# Side-chain requirements of a minibinder against carbon monoxide dehydrogenase subunit G

The target is carbon monoxide dehydrogenase subunit G from Pseudomonadota: MELTDEIRVPAPRDRVYAALNDPEILARCIPGCEELKATGPGEYEAKVVLKIGPVKARFGGVVKLDDTNAPEAFSLTGEGKGGAAGFAKGGADVTLTEDGEETVLRYTAKVEIGGKIAQLGSRLIAGTAKKLSAKFFSCFAEELSQPAAG

The starting design is a helical minibinder of 79 residues: SKYMKVKRVMRKIERLLRKMGEPVLAEMLKNARNDMGEDETDEWLDLLEQMLEALQANNPEYADDIQALRDEVERLMAQ

Co-folded model of the target and the binder:
């Protein structure tokens, strides 16, 4: 399934790009994140507990970032395993466009779900993904609205 | 109360899932029910309806049992 959305972040593009690569900010803004460890350049291991519709599941997995086209764009890919609950694979293509002192962030995310979780149905899974994406980017925009007091 | 009626419907869904050979989904639903707050009741009804619709489409042997639960959820949504 595929999700596209656009948000305006009140920060210059280079700050937005740096924050998207900051594991401290990522750990705070990823919904349900219990652990996020950098394991190499552009690589992370994550443990996340998510409510997926009317069920709750724990996922562990890997996220990889591709910054070949920095700072105008980057891509991420990830896959996670939830044990008996199933797996999730996905990726996002993100573009960052300067607009004065702000940045317009546009993303396209694709998600593939398998195992027991897939039985919840594509409509419910897409709604959950949209909700989680909105929570992440709302958190992200708030982090960047504050002075670098961190 | 509506909150308690929703929890009761969730327990019925859990029992049906176990009967259908889906104990992992049943346990996941039970864990979520234990965390459900009273202010989440309408959101949970919407999520339960979506889940039951998908389960029904993929499990024709249990379609009547699932429909009965969908009817209960719809009645609670109307309150």

The site on the target combines a strand-and-loop segment from Lys51 to Ala57, the nearby Ala84 and Ala85, and a largely helical stretch from Lys116 to Lys131. Its surface mixes nonpolar and basic side chains. All structures and binding effects described here are computed, and none has been tested by experiment.

Each mutant is compared with the template, meaning the best design up to that point. The initial template is the starting design, which cannot be placed reliably on the target.

## Binder helices 2 and 3

Leu47Tyr puts an aromatic ring on binder helix 3, where the leucine has no assignable contacts. Computed binding goes down. The mutant's placement is also uncertain, so contacts offer no explanation.

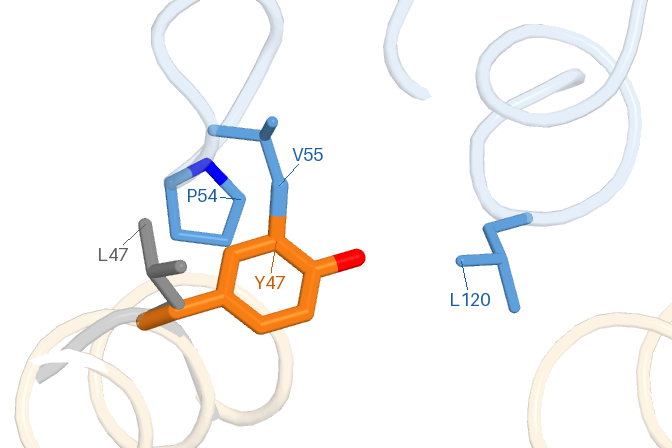
Leu47Tyr near target Pro54, Val55 and Leu120, with the old binder overlaid on the new pose, the old side chain gray, the new one orange and target residues blue. Only one of the repeated predictions is pictured each time, with dashes for its possible hydrogen bonds; some don't hold up in repeat predictions, and the text doesn't count them.

Glu22Leu, Val24Leu and Glu43Trp alter a binder loop, helix 2 and helix 3, respectively, again without known contacts. This mutant is a poorer predicted binder. It finds no dependable orientation, and the three effects cannot be separated.

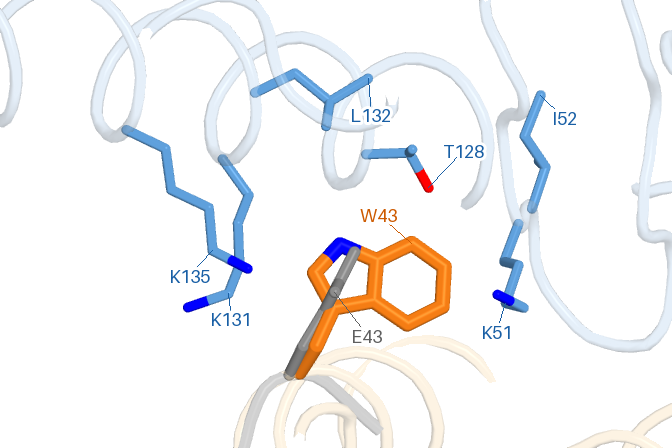
Glu43Trp near target Lys51, Ile52, Thr128 and Lys131, with the old binder overlaid on the new pose.

Leu25Gly removes a side chain from helix 2 of the same template, while Ala54Thr enlarges one on helix 3. The pair comes out behind in the prediction. Glycine may destabilize the helix, but the binding mode remains unresolved.

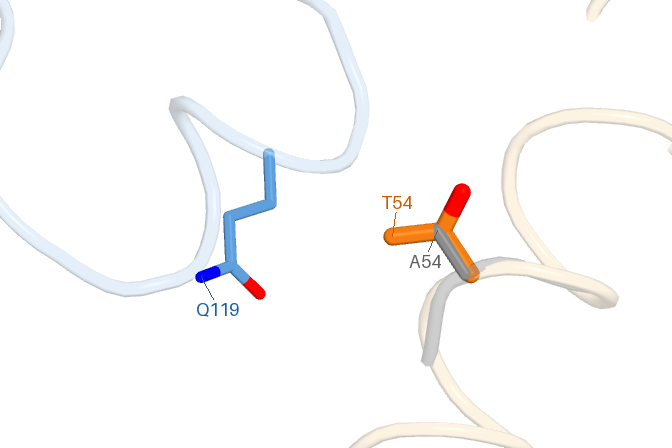
Ala54Thr beside target Gln119, with the old binder superimposed on the new pose.

Leu47Glu and Ala54Glu add acidic groups to helix 3 of the still unplaced binder. Predicted binding is far stronger, and this mutant becomes the template. Binder Glu47 forms salt bridges with target Lys51 and Lys131 and rests against Gly53 and Pro54, while binder Glu54 meets target Leu120 and Gly121. Bridging lysines from separate parts of the site plausibly fixes the orientation, although neither replacement is tested alone here.

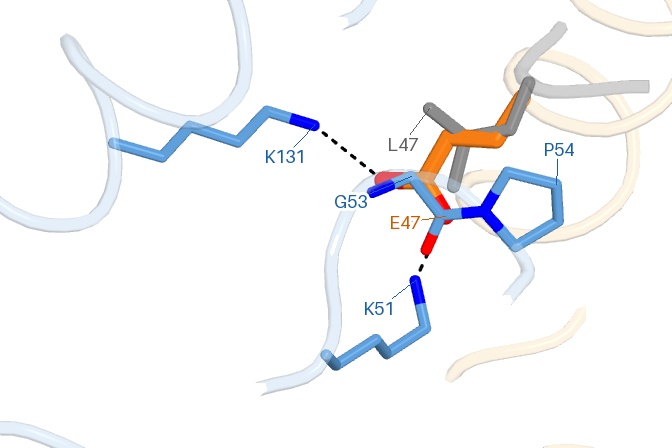
Leu47Glu with target Lys51, Gly53, Pro54 and Lys131.

The next mutant combines Trp44Glu, Gln50Tyr and Glu54Thr. In the template, Trp44 lies against target Lys51 and Pro54, Gln50 against target Leu124, and Glu54 against target Leu120 and Gly121. The modelled interface improves, and all three replacements are carried forward.

Binder Glu44 keeps the contact with target Pro54 and forms a salt bridge to Lys51. Binder Tyr50 reaches target Arg123 as well as Leu124, which binder Glu47 now also touches, whereas binder Thr54 only grazes target residues 119 to 121. The added charge pair may contribute, but the gain belongs to the combination.

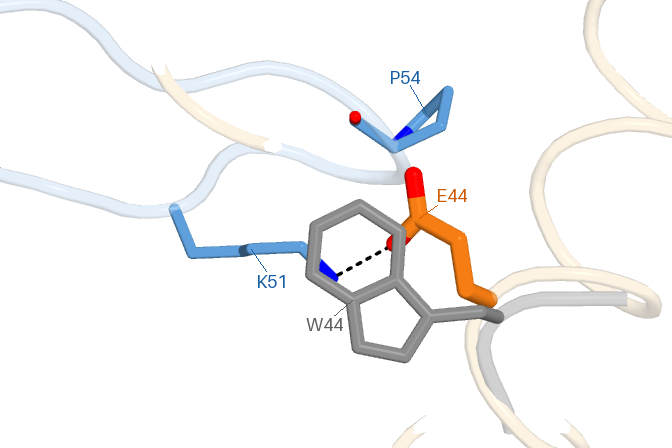
Trp44Glu with target Lys51 and Pro54.

## The target segment from Lys51 to Ala57

Met28Asp replaces a binder methionine that contacts target Val55, Ala85 and Ile117 and shares a backbone hydrogen bond with Lys56. Predicted binding is weaker, so methionine stays. The aspartate keeps that bond and touches target Val55 and Lys56, but loses Ala85 and Ile117, and some helix 3 contacts lapse too. A short, charged side chain probably cannot cover this nonpolar patch.

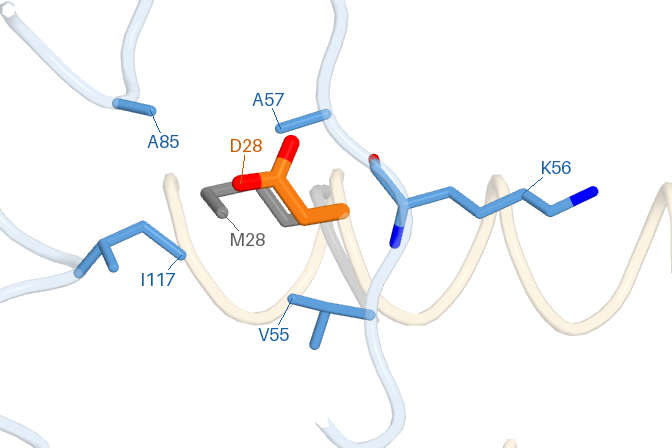
Met28Asp with target Val55, Lys56, Ala85 and Ile117.

Glu44Ala truncates the binder side chain that pairs with target Lys51 and leans on Pro54. Computed binding goes down, and Glu44 is retained. Alanine makes no lasting contact, and binder Ala32 parts from target Lys56. This single replacement suggests that the glutamate's charge, reach or both are useful.

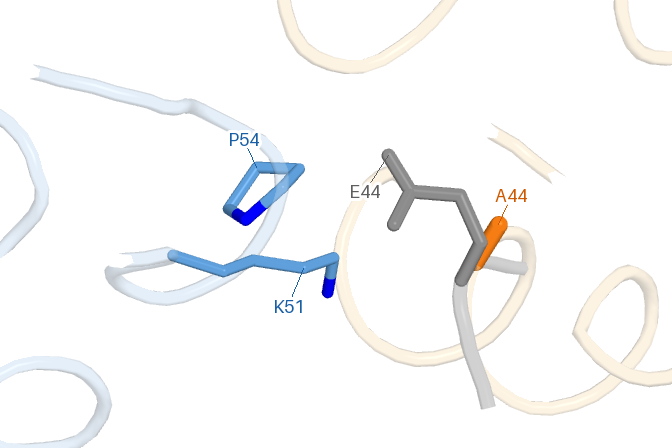
Glu44Ala with target Lys51 and Pro54.

## The target helix around Leu120 and Leu124

Tyr50Gln restores the binder's original residue in place of a ring that touches target Arg123 and Leu124. The mutant comes out ahead in the prediction and becomes the template. Glutamine keeps only the contact with target Leu124, so the contacts do not explain the gain. The result does imply that the earlier triple mutant owes its advantage to Trp44Glu, Glu54Thr or both.

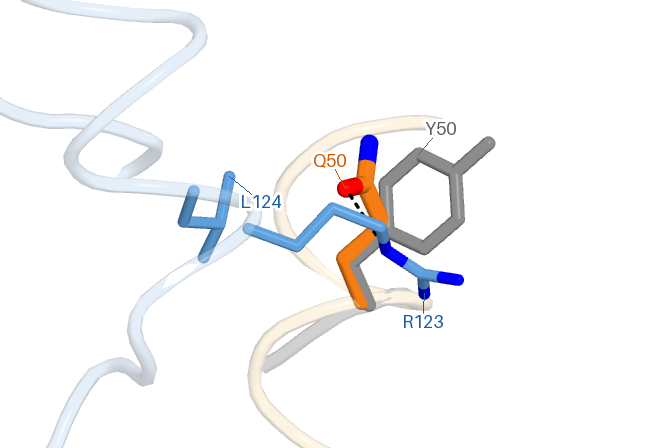
Tyr50Gln with target Arg123 and Leu124.

Met51Phe introduces a ring where the binder's methionine meets target Pro54 and Leu120. Predicted binding is essentially unchanged, and the template keeps methionine. Phenylalanine has the same partners, suggesting that either large nonpolar side chain serves.

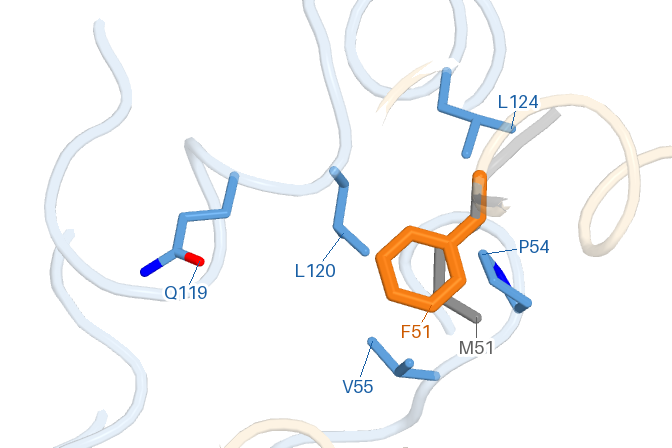
Met51Phe with target Pro54, Val55, Leu120 and Leu124.

## The target lysines and the surface around Pro54

Glu22Leu, Glu47Ser and Arg75Glu are made together. Binder Glu22 pairs with target Lys116, binder Glu47 bridges target Lys51 and Lys131, and Arg75 on binder helix 4 has no persistent target partner. The modelled interface deteriorates sharply, and none is kept. Binder Leu22 merely brushes target Gln119, binder Ser47 retains only target Gly53 and Pro54, and position 75 remains unengaged. The lost salt bridges are the likely cause, though their shares are unknown.

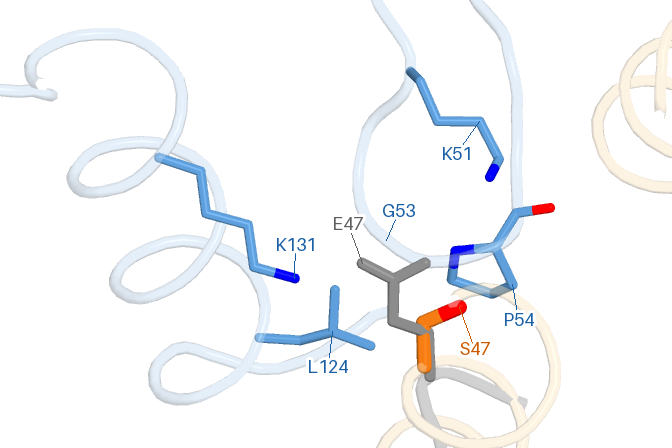
Glu47Ser with target Lys51, Gly53, Pro54, Leu124 and Lys131.

Leu29Tyr enlarges a residue on binder helix 2 that sits against target Val55. The mutant is a much poorer predicted binder and is set aside. Tyrosine touches both Val55 and Pro54 of the target, while binder Glu47 loses its contact with that proline. The bulky ring may crowd the target loop and disturb its fit against helix 3.

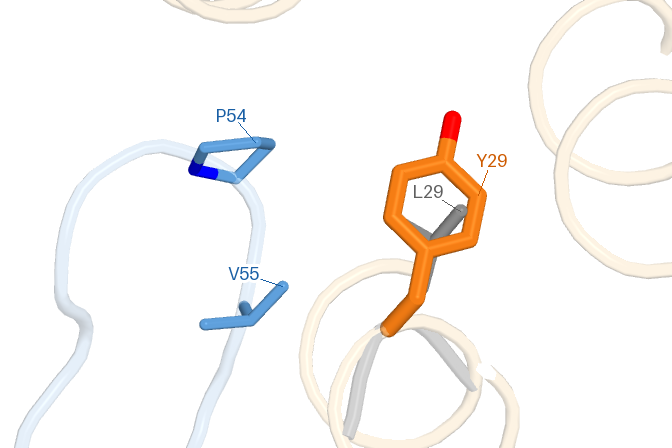
Leu29Tyr with target Pro54 and Val55.

Glu47Ile alone replaces the binder glutamate that links target Lys51 and Lys131 and lies along Gly53, Pro54 and Leu124. Computed binding goes down steeply, so the template stands. Isoleucine preserves the packing but neither salt bridge, and contacts shift at binder positions 28, 29 and 44. Charge therefore appears to be the main contribution of Glu47.

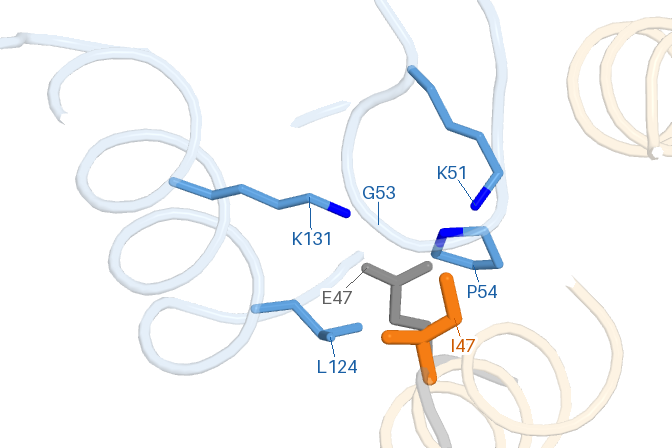
Glu47Ile with target Lys51, Gly53, Pro54, Leu124 and Lys131.

Met28Asp is next paired with Glu47Gln, altering both the binder methionine on the nonpolar patch and the glutamate between the target lysines. The mutant comes out behind in the prediction and is dropped. Binder Asp28 again misses target Ala85 and Ile117, while binder Gln47 hydrogen-bonds to target Lys51 but loses Lys131 and Leu124. The penalty is smaller than for Glu47Ile, perhaps because the amide preserves a polar link.

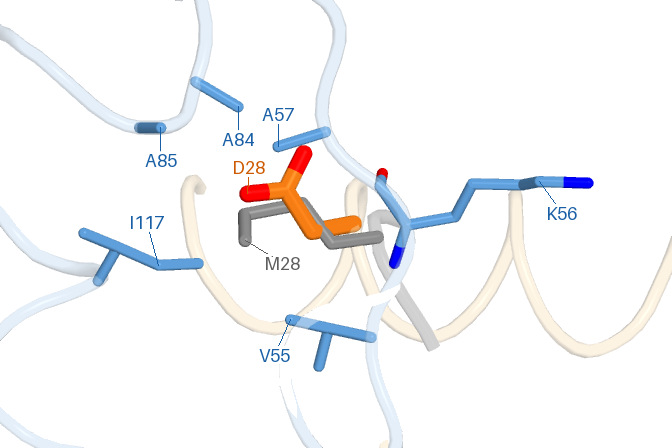
Met28Asp with target Val55, Lys56, Ala57, Ala85 and Ile117.

Glu22Leu, Leu29Met and Met51Phe change the binder's partners for target Lys116, for Val55, and for Pro54 and Leu120, respectively. Predicted binding is weaker, leaving the template as it is. Binder Leu22 forfeits the salt bridge, Met29 moves from target Val55 to Pro54, and binder Phe51 keeps the methionine's contacts. Since Met51Phe alone is neutral, the cost probably arises at position 22, position 29 or both.

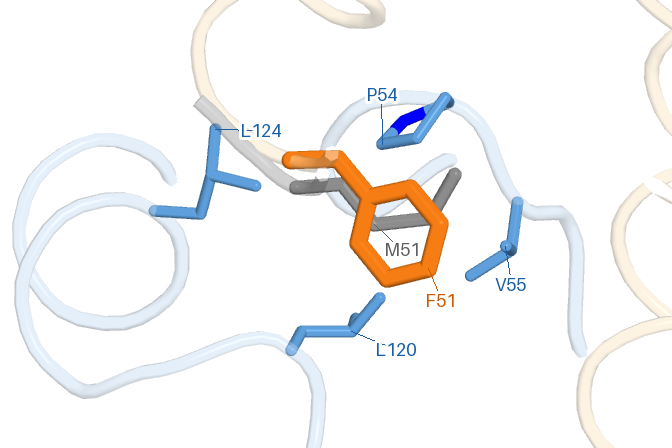
Met51Phe with target Pro54, Val55, Leu120 and Leu124.

Asn31Asp and Glu47Ile replace a binder asparagine that skims target Lys56 and the glutamate that bridges target Lys51 and Lys131. The modelled interface deteriorates, and neither is adopted. Binder Ile47 touches only target Gly53 and Pro54, while binder Asp31 settles against target Lys56. The decline is milder than with Glu47Ile alone, so the aspartate may compensate in part, although it forms no salt bridge.

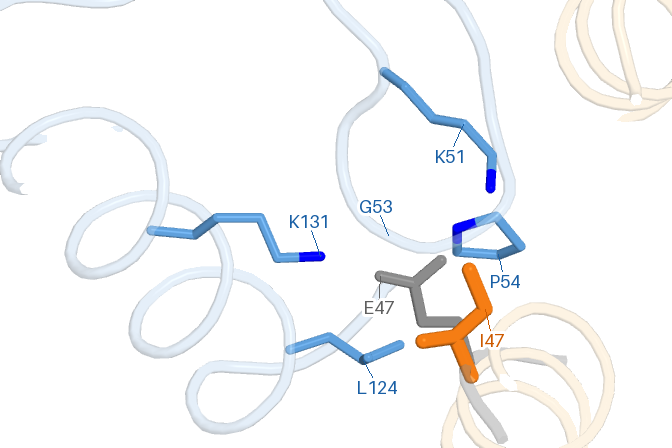
Glu47Ile with target Lys51, Gly53, Pro54, Leu124 and Lys131.

## Binder helix 3 near target Arg123

Glu53Gln neutralizes a binder residue with no sustained target contact. Computed binding stays about level, and the template keeps Glu53. Glutamine is equally unengaged, which suggests that this charge matters little to the interface.

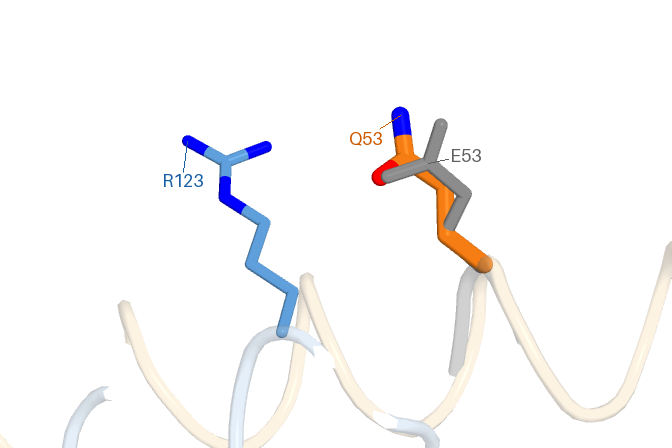
Glu53Gln near target Arg123.

## The interface as a whole

The best design overall is the template obtained with Tyr50Gln: SKYMKVKRVMRKIERLLRKMGEPVLAEMLKNARNDMGEDETDEELDELEQMLETLQANNPEYADDIQALRDEVERLMAQ

It differs from the start by Trp44Glu, Leu47Glu and Ala54Thr. It is a far better predicted binder, with a confidently modelled interface.

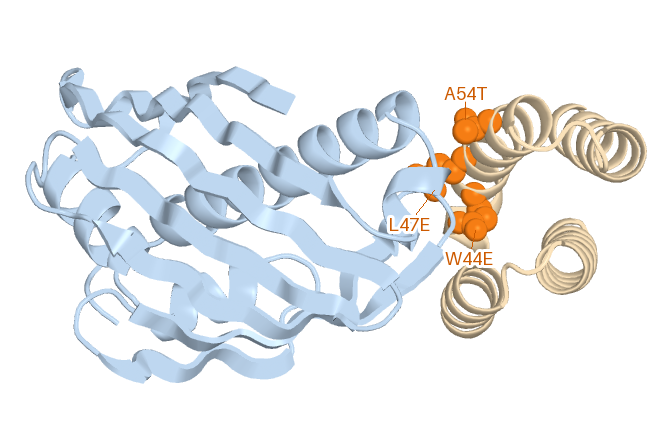
The final complex, with the target pale blue, the binder pale orange and side chains that differ from the start as orange spheres.

The predictions favor a binder that presents acidic side chains to the target's lysines. The clearest case is glutamate at binder position 47, spanning target Lys51 and Lys131, supported by binder Glu44 at Lys51. Binder Glu22 probably helps at target Lys116, though it is changed only in combinations. Binder Asp35 and Glu43 add salt bridges to target Lys56 and Lys131, respectively, but their individual value is untested.

Alongside these charges, the models favor a long nonpolar side chain at binder position 28 to reach target Ala85 and Ile117, and leucine at binder position 29 against target Val55. Binder position 51 accepts methionine or phenylalanine, and position 50 does better with glutamine than with tyrosine. The changes to avoid in the binder are loss of the carboxylate at 44 or 47, aspartate at 28, and tyrosine at 29 or 50, where touching more of the target accompanies weaker predicted binding.